The target is the ClpS protein of the Clp protease system, from Bacteroidales, and the binder is a minibinder of 64 residues.

Target sequence: MSNHYFDKPDKGSNLEEKKEKTHSLILYNDDHNEYDFVIECLIDICNHAKCQAEQCTLIAHHNGKCDVKKGDLKTLDEMRNDLIIKGLNAEIVNNN
Starting binder sequence: MEKVDKEFLEELYKNQLEVVSKDENSKEYKEVEKKMKKYEDELVKFFKERLAAEKGGGKKKKKN

Backbone model:
């Protein structure tokens, strides 16, 4: 019939469910890791382009922390755990 | 060590907040990426200086 609110989703419209970006992954500054290492971690774990990873590393250094990814809690928790395994300091915060 | 320009840092921060909020396939995301790439040369210069300072810890003749 005609398109309708929810009765007939188009066809598995997005099963990744438009994940509301309810949370942020925050990287904190640290004095132990070289900048190049932090940059590589952001590229590998958070899927940053190199330029983005460089900028986030600088932001964290000068502001103490940087929001490096927004997403849902489950996805960010996996990234946070990977960053912690690499020796970085990361936490997840709720955006509201 | 070089002081980082406050306006430069604010622009980086603004761009990062924008990009994390955008759909990666959107036009707006690509436009923020272009803005971030404008600073590529400044980033390279900054990281070369910081890397040199980190490796040569005692070379930071500070405060003499």
């Amino acid at each position: 019939m005609s398109n309708h609110y929810f009765d007939k989703p188009d066809k598995g419209s997005n099963l990744e469910e438009k994940k509301e970006k309810t949370h942020s992954l925050i990287l904190y500054n640290d004095d132990h890791n070289e900048y190049d290492f932090v940059i590589e971690c952001l590229i590998d774990i958070c899927n940053h382009a190199k330029c983005q990873a460089e900028q986030c590393t600088l932001i964290a250094h000068h502001n103490g922390k940087c929001d490096v990814k927004k997403g849902d809690l489950k996805t960010l928790d996996e990234m946070r755990n990977d960053l912690i395994i690499k020796g970085l300091n990361a936490e997840i915060v709720n955006n509201n | 060590m070089e002081k980082v320009d406050k306006e430069f840092l604010e622009e980086l921060y603004k761009n990062q907040l924008e990009v994390v909020s955008k759909d990666e396939n959107s036009k707006e995301y690509k436009e923020v990426e272009k803005k971030m790439k404008k600073y590529e040369d400044e980033l390279v210069k900054f990281f070369k200086e910081r890397l040199a300072a980190e490796k040569g810890g005692g070379k930071k003749k500070k405060k003499n």

Every structure and every change in binding described here was computed by a model; none was measured.

Trial 1 made one change, Y13I, in the binder's helix 1. With Y13I applied, binding to the target was presumably reduced, and by a large margin. In the starting design, Tyr13 packed against the target's Ile59. With isoleucine there, the model could no longer place the binder with confidence. Isoleucine is greasy but has no aromatic ring, and losing that ring may be what hurt. The starting design remained the current lead.

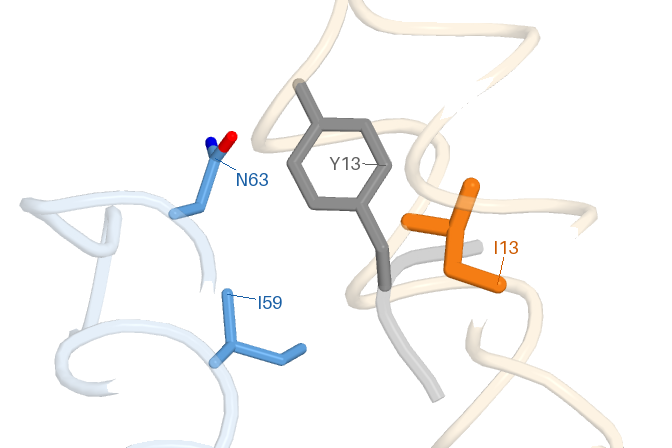
Close-up of Y13I beside the target's Ile59 and Asn63, with the old side chain in gray, the new one in orange and the target's residues in blue. Throughout, dashed lines are the polar contacts of just the one model drawn; the text goes by what most predictions agree on, which may be fewer bonds.

Trial 2 paired V19I in helix 1 with L51K in helix 2. The complex formed with the binder bearing V19I and L51K was likely tighter than with the current lead. Residue 19 only grazed the target's Gln52, before and after. Leu51 had no lasting contact, whereas Lys51 formed a salt bridge with the target's Asp36. Opposite charges attract, so this may have helped, though the two changes were never separated. Both were carried forward.

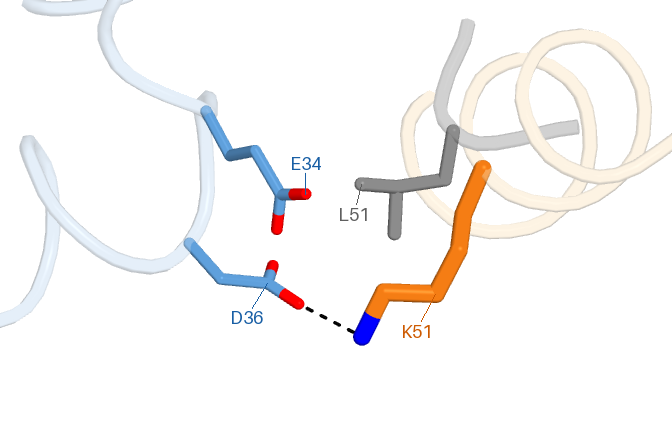
Close-up of L51K with the target's Glu34 and Asp36.

Trial 3 put L12F and Q16K together in helix 1. The predicted affinity flag for the pair was down, and steeply. Leu12 had packed on the target's Gln55, Leu58 and Ile59. Gln16 had hydrogen-bonded to the side chain of Gln52 and the backbone of Asp67, while also packing on Gln52, Cys56 and Ile59. No trustworthy pose came back for the changed binder. Phenylalanine is bulkier than leucine and lysine adds a charge, so either could have disturbed the fit. The lead stayed as it was.

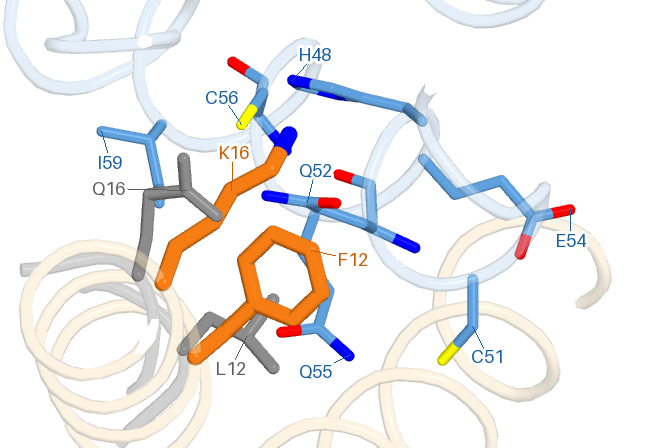
Close-up of L12F and Q16K, laid onto the earlier design's pose, with target residues including Gln52, Gln55, Cys56 and Ile59.

Trial 4 combined L9Y in helix 1 with K37A in helix 2. With L9Y and K37A applied, binding to the target was presumably maintained. Tyr9 packed on the target's His62 just as Leu9 had, and residue 37 merely brushed Cys51 in both versions. Ile19 gained packing on Gln52. Tyrosine is large and uncharged, which may be why it could stand in for leucine here. The changes were not kept.

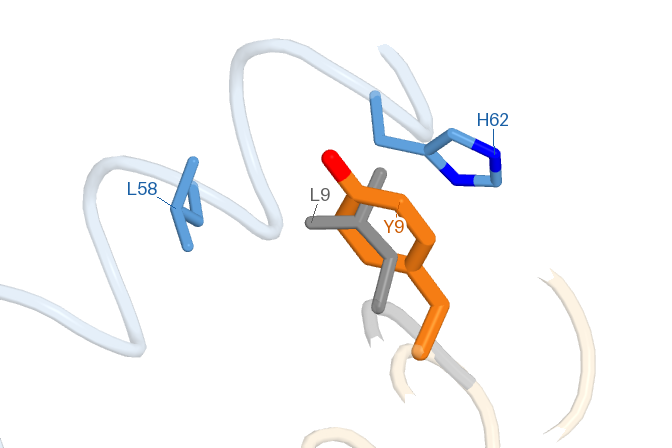
Close-up of L9Y with the target's Leu58 and His62.

Trial 5 changed two helix 1 leucines to glutamine, L9Q and L12Q. The complex formed with the binder bearing both was likely much looser than with the current lead. Leu9 had packed on His62, and Leu12 on Gln55, Leu58 and Ile59; the model found no dependable placement for the glutamines. Glutamine is polar, so it probably suits a greasy neighborhood such as Leu58 and Ile59 poorly. The trial cannot say which change cost more, and the lead was unchanged.

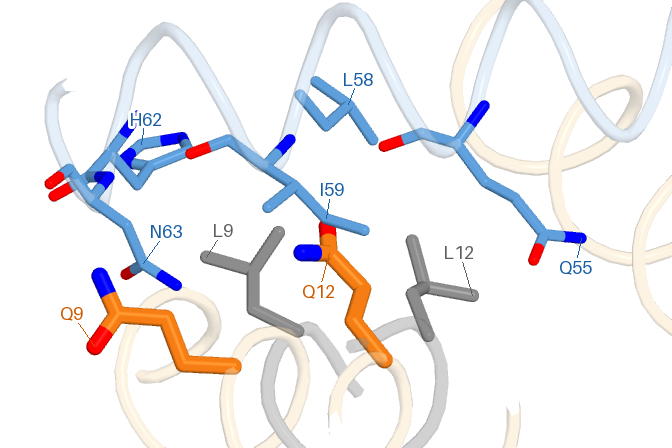
Close-up of L9Q and L12Q, laid onto the earlier design's pose, with target residues including Gln55, Leu58, Ile59 and His62.

Trial 6 joined M1Q, in the loop at the binder's start, to L43T in helix 2. The predicted affinity flag for this pair was down. Met1 had no steady contact with the target, while Leu43 packed on Glu54 and Gln55. With both changes, the pose was too uncertain to read. Threonine is smaller and more polar than leucine, which might have weakened the packing, but M1Q could equally be involved. Neither was carried forward.

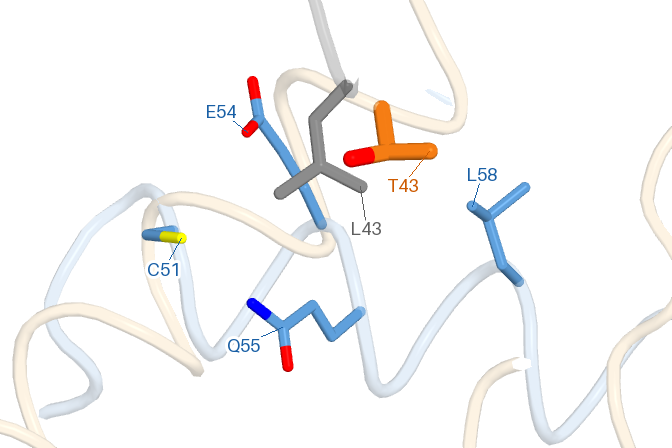
Close-up of L43T, laid onto the earlier design's pose, with the target's Cys51, Glu54, Gln55 and Leu58.

Trial 7 brought M36I and E40Y together in helix 2. With M36I and E40Y applied, binding to the target was presumably maintained. Met36 had packed on Gln52 and Gln55 and made a hydrogen bond to Gln55 through its backbone; Ile36 packed on Cys51 and Gln55 without that bond. Glu40 had only skimmed Cys51, but Tyr40 packed on it. Elsewhere, Gln16 gained a hydrogen bond to Gln55, and Ile19 gained packing on Gln52. Gains and losses may have roughly cancelled. The lead stood.

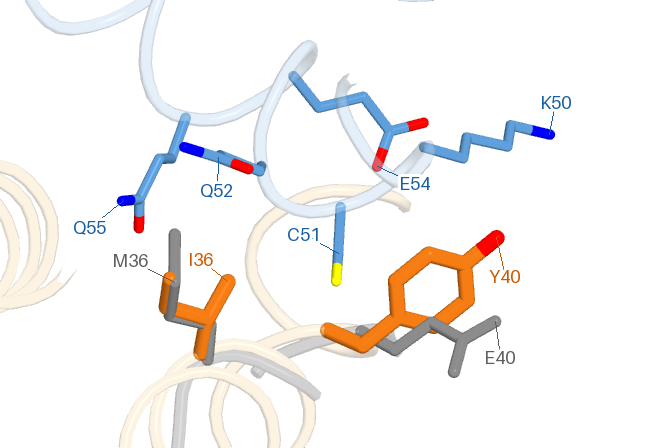
Close-up of M36I and E40Y with target residues including Cys51, Gln52, Glu54 and Gln55.

Trial 8 tested Y13D in helix 1 with K22G in the loop that follows. The complex formed with the binder bearing Y13D and K22G was likely far looser than with the current lead. Tyr13 had packed on the target's Ile59, and Lys22 had just touched Lys21; afterward, neither position could be placed reliably. A charged aspartate is a poor partner for greasy Ile59, which may account for part of the loss. The lead was kept.

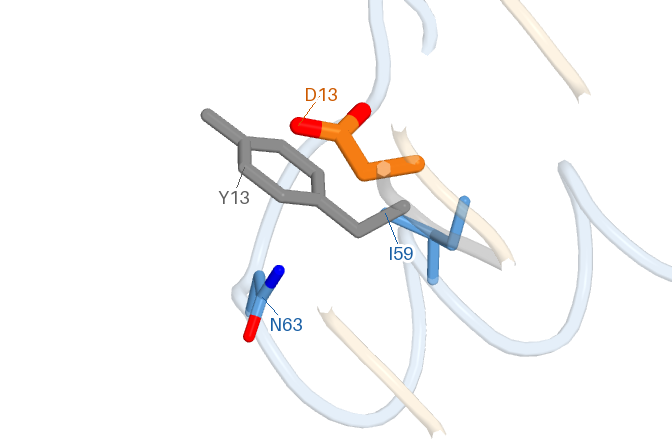
Close-up of Y13D with the target's Ile59 and Asn63.

Trial 9 made two helix 2 changes, L43R and F46L. The predicted affinity flag for the two was down. Leu43 had packed on Glu54 and Gln55, and Phe46 on Leu58; neither replacement held a steady contact. Tyr13 also lost its packing on Ile59, and Phe47 lost Tyr35 and Glu54, against one gain, Ile19 on Gln52. Leucine is smaller than phenylalanine, so lost greasy surface at position 46 may have contributed. The changes were dropped.

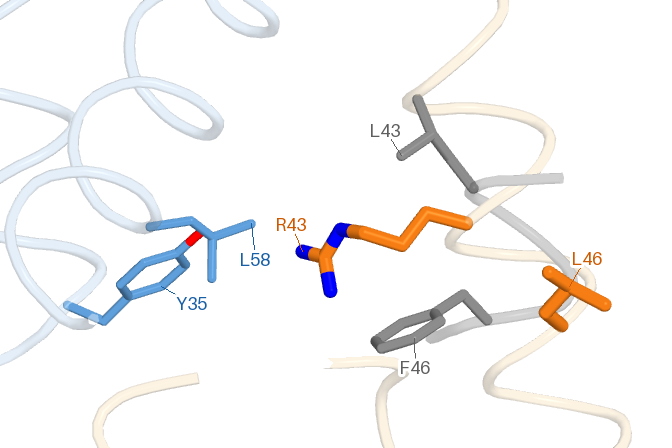
Close-up of L43R and F46L, with the old binder laid onto the new pose and the target's Tyr35 and Leu58 drawn.

Trial 10 set L12I in helix 1 beside L43T in helix 2. With L12I and L43T applied, binding to the target was presumably reduced, again by a large margin. Leu12 had packed on Gln55, Leu58 and Ile59, and Leu43 on Glu54 and Gln55. No firm pose emerged for the changed binder. Isoleucine is as greasy as leucine but branches differently, so shape may matter at position 12. The lead did not move.

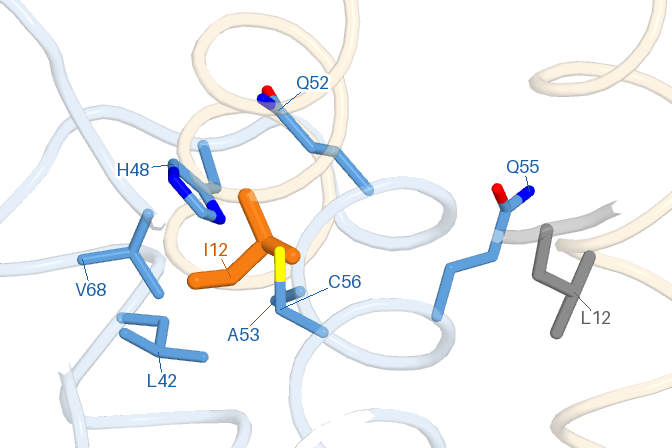
Close-up of L12I, laid onto the earlier design's pose, with target residues including Gln52, Gln55 and Cys56.

Trial 11 coupled V4I, in the binder's opening loop, with L43T in helix 2. The complex formed with the binder bearing V4I and L43T was likely tighter than with the current lead. Val4 had no steady contact, but Ile4 packed on the target's His62. Thr43 kept Glu54 and Gln55 and added Leu58. The binder's Phe8 also gained Leu58, while Tyr13 lost its packing on Ile59. Isoleucine's extra bulk may have helped it reach His62. Both changes joined the lead.

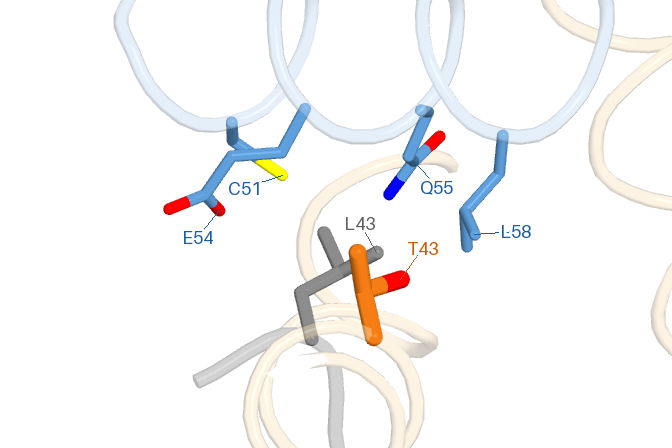
Close-up of L43T with the target's Cys51, Glu54, Gln55 and Leu58.

Trial 12 placed histidine at two positions, I4H in the opening loop and K51H in helix 2. The predicted affinity flag for them was flat. Ile4's packing on His62 disappeared, and so did Lys51's salt bridge with Asp36, leaving His51 just grazing Glu34. Arg50 lost its packing on Tyr35, while Leu9 gained Leu58. The contacts do not fully explain why so little changed. Ile4 and Lys51 stayed in the lead.

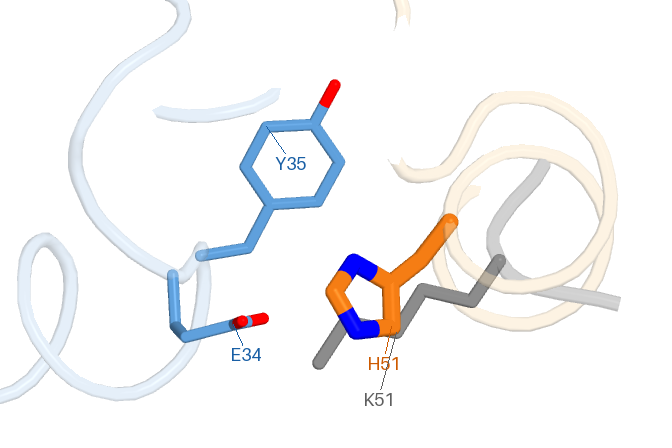
Close-up of K51H, with the old binder laid onto the new pose and the target's Glu34 and Tyr35 drawn.

Trial 13 introduced two phenylalanines in helix 1, L9F and L17F. With L9F and L17F applied, binding to the target was presumably reduced, and greatly. Leu9 had packed on His62, and Leu17 had lightly touched Asp67; the model was unsure where the changed binder sat. Phenylalanine's extra bulk may have crowded the helix, and since tyrosine had been tolerated at position 9, position 17 is a suspect, though not a proven one. The lead was retained.

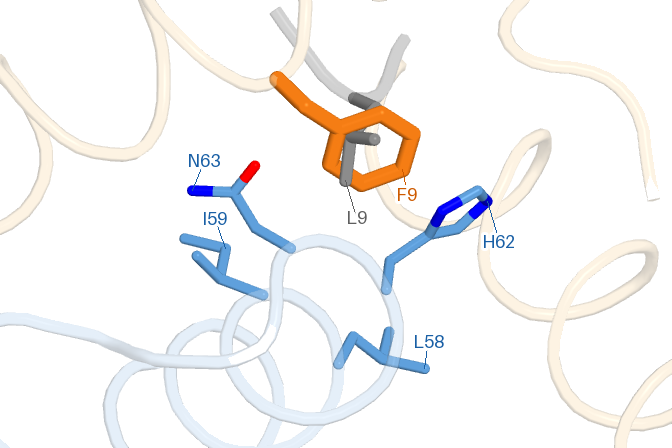
Close-up of L9F with the target's Leu58, Ile59, His62 and Asn63.

Trial 14 made a single change, M1S, at the very start of the binder. The complex formed with the binder bearing M1S was likely tighter than with the current lead. Neither Met1 nor Ser1 had a steady contact with the target, so the contacts offer no explanation. Ser1 was carried forward.

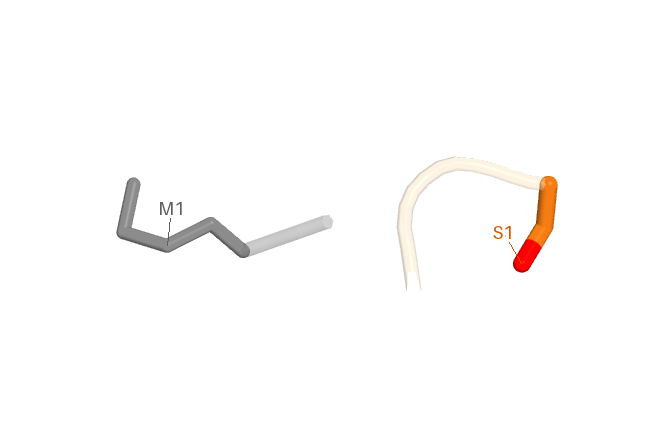
Close-up of M1S, with the old binder laid onto the new pose and no target residue close enough to be drawn.

Trial 15 altered the loop between the helices with K22Y and E24G. The predicted affinity flag for this pair was down, and sharply. Lys22's backbone had hydrogen-bonded to Lys21; Tyr22's backbone bonded to Gln52 instead. Glu24 had brushed Lys69, whereas Gly24 made a backbone-to-backbone hydrogen bond with Asn47. Val20 gained packing on Asp67 and Val68, and Asp23 on Asn47, but Val20 lost its backbone bond to Lys21, and Gln16 lost both its hydrogen bond to and its packing on Gln52. Removing Glu24's negative charge near Lys69 may also have hurt. The lead held.

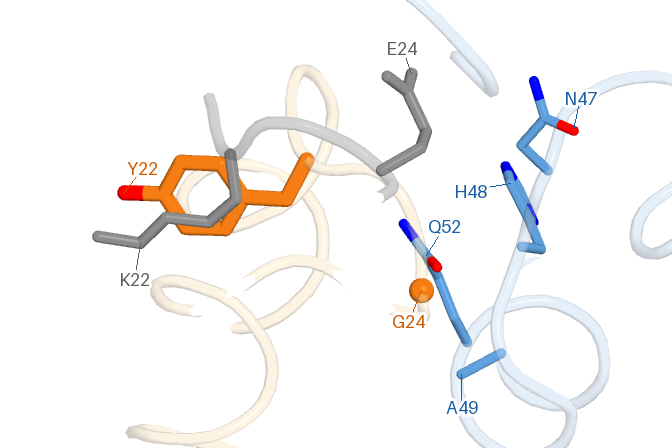
Close-up of K22Y and E24G, with the old binder laid onto the new pose and the target's Asn47, His48, Ala49 and Gln52 drawn.

Trial 16 matched V20I in helix 1 with F47L in helix 2. With V20I and F47L applied, binding to the target was presumably enhanced. Ile20 kept its backbone hydrogen bond to Lys21 and its packing on Lys70, and added Asp67 and Lys69. Leu47 kept Tyr35, Glu54 and Leu58 but gave up Ile39. Tyr13 gained a hydrogen bond to Asp67, and Arg50 both bonded to and packed on His61. Against that, Phe8 and Leu12 lost Leu58, and Phe46 lost His62. Isoleucine's larger greasy surface may have helped at position 20. Both changes entered the lead.

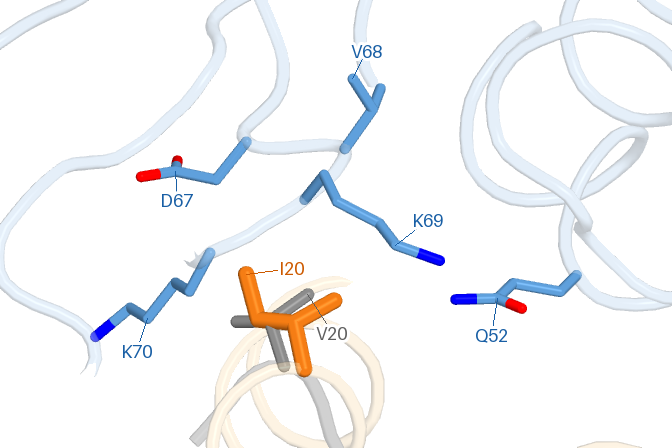
Close-up of V20I with the target's Gln52, Asp67, Val68, Lys69 and Lys70.

That lead is the best design overall, and its binding was predicted to be far better than the starting design's. It carries M1S, V4I, V19I, V20I, L43T, F47L and L51K.

Final binder sequence: SEKIDKEFLEELYKNQLEIISKDENSKEYKEVEKKMKKYEDETVKFLKERKAAEKGGGKKKKKN

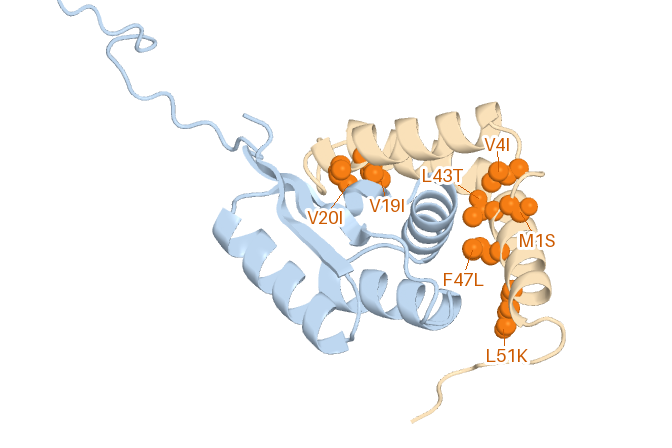
The whole final complex, with the target in pale blue, the binder in pale orange and the side chains that differ from the start shown as orange spheres.

What, then, does this target want from a binder? The predictions favor a helix 1 that keeps Leu12 against Gln55 and Ile59, and Tyr13 against Ile59 and Asp67. Phenylalanine, glutamine and isoleucine at 12 all came with large predicted losses, though always alongside another change. At 13, isoleucine alone was enough to cause one, so an aromatic is the safer choice. Gln16, which bonds to Gln52 and to the backbone of Asp67, is best left uncharged and polar, although its lysine was tested only together with L12F. Position 9 wants a side chain that packs on His62: leucine or tyrosine served, while glutamine and phenylalanine appeared only in pairs that failed.

At position 20, isoleucine looks favorable beside Asp67, Lys69 and Lys70. In the loop, the predictions favor keeping Lys22 and Glu24, whose negative charge forms a salt bridge with Lys69 in the final design. Helix 2 should offer greasy side chains to Leu58, with Phe46 and Leu47 in that role. Position 43 accepted threonine in one pairing but not in two others, so its effect seems to depend on its partners. Lys51 can pair with Asp36, yet histidine there, alongside I4H, cost nothing noticeable, so that salt bridge looks helpful rather than essential. Above all, avoid placing charge or extra polarity against Leu58 and Ile59, and be wary of added bulk in helix 1.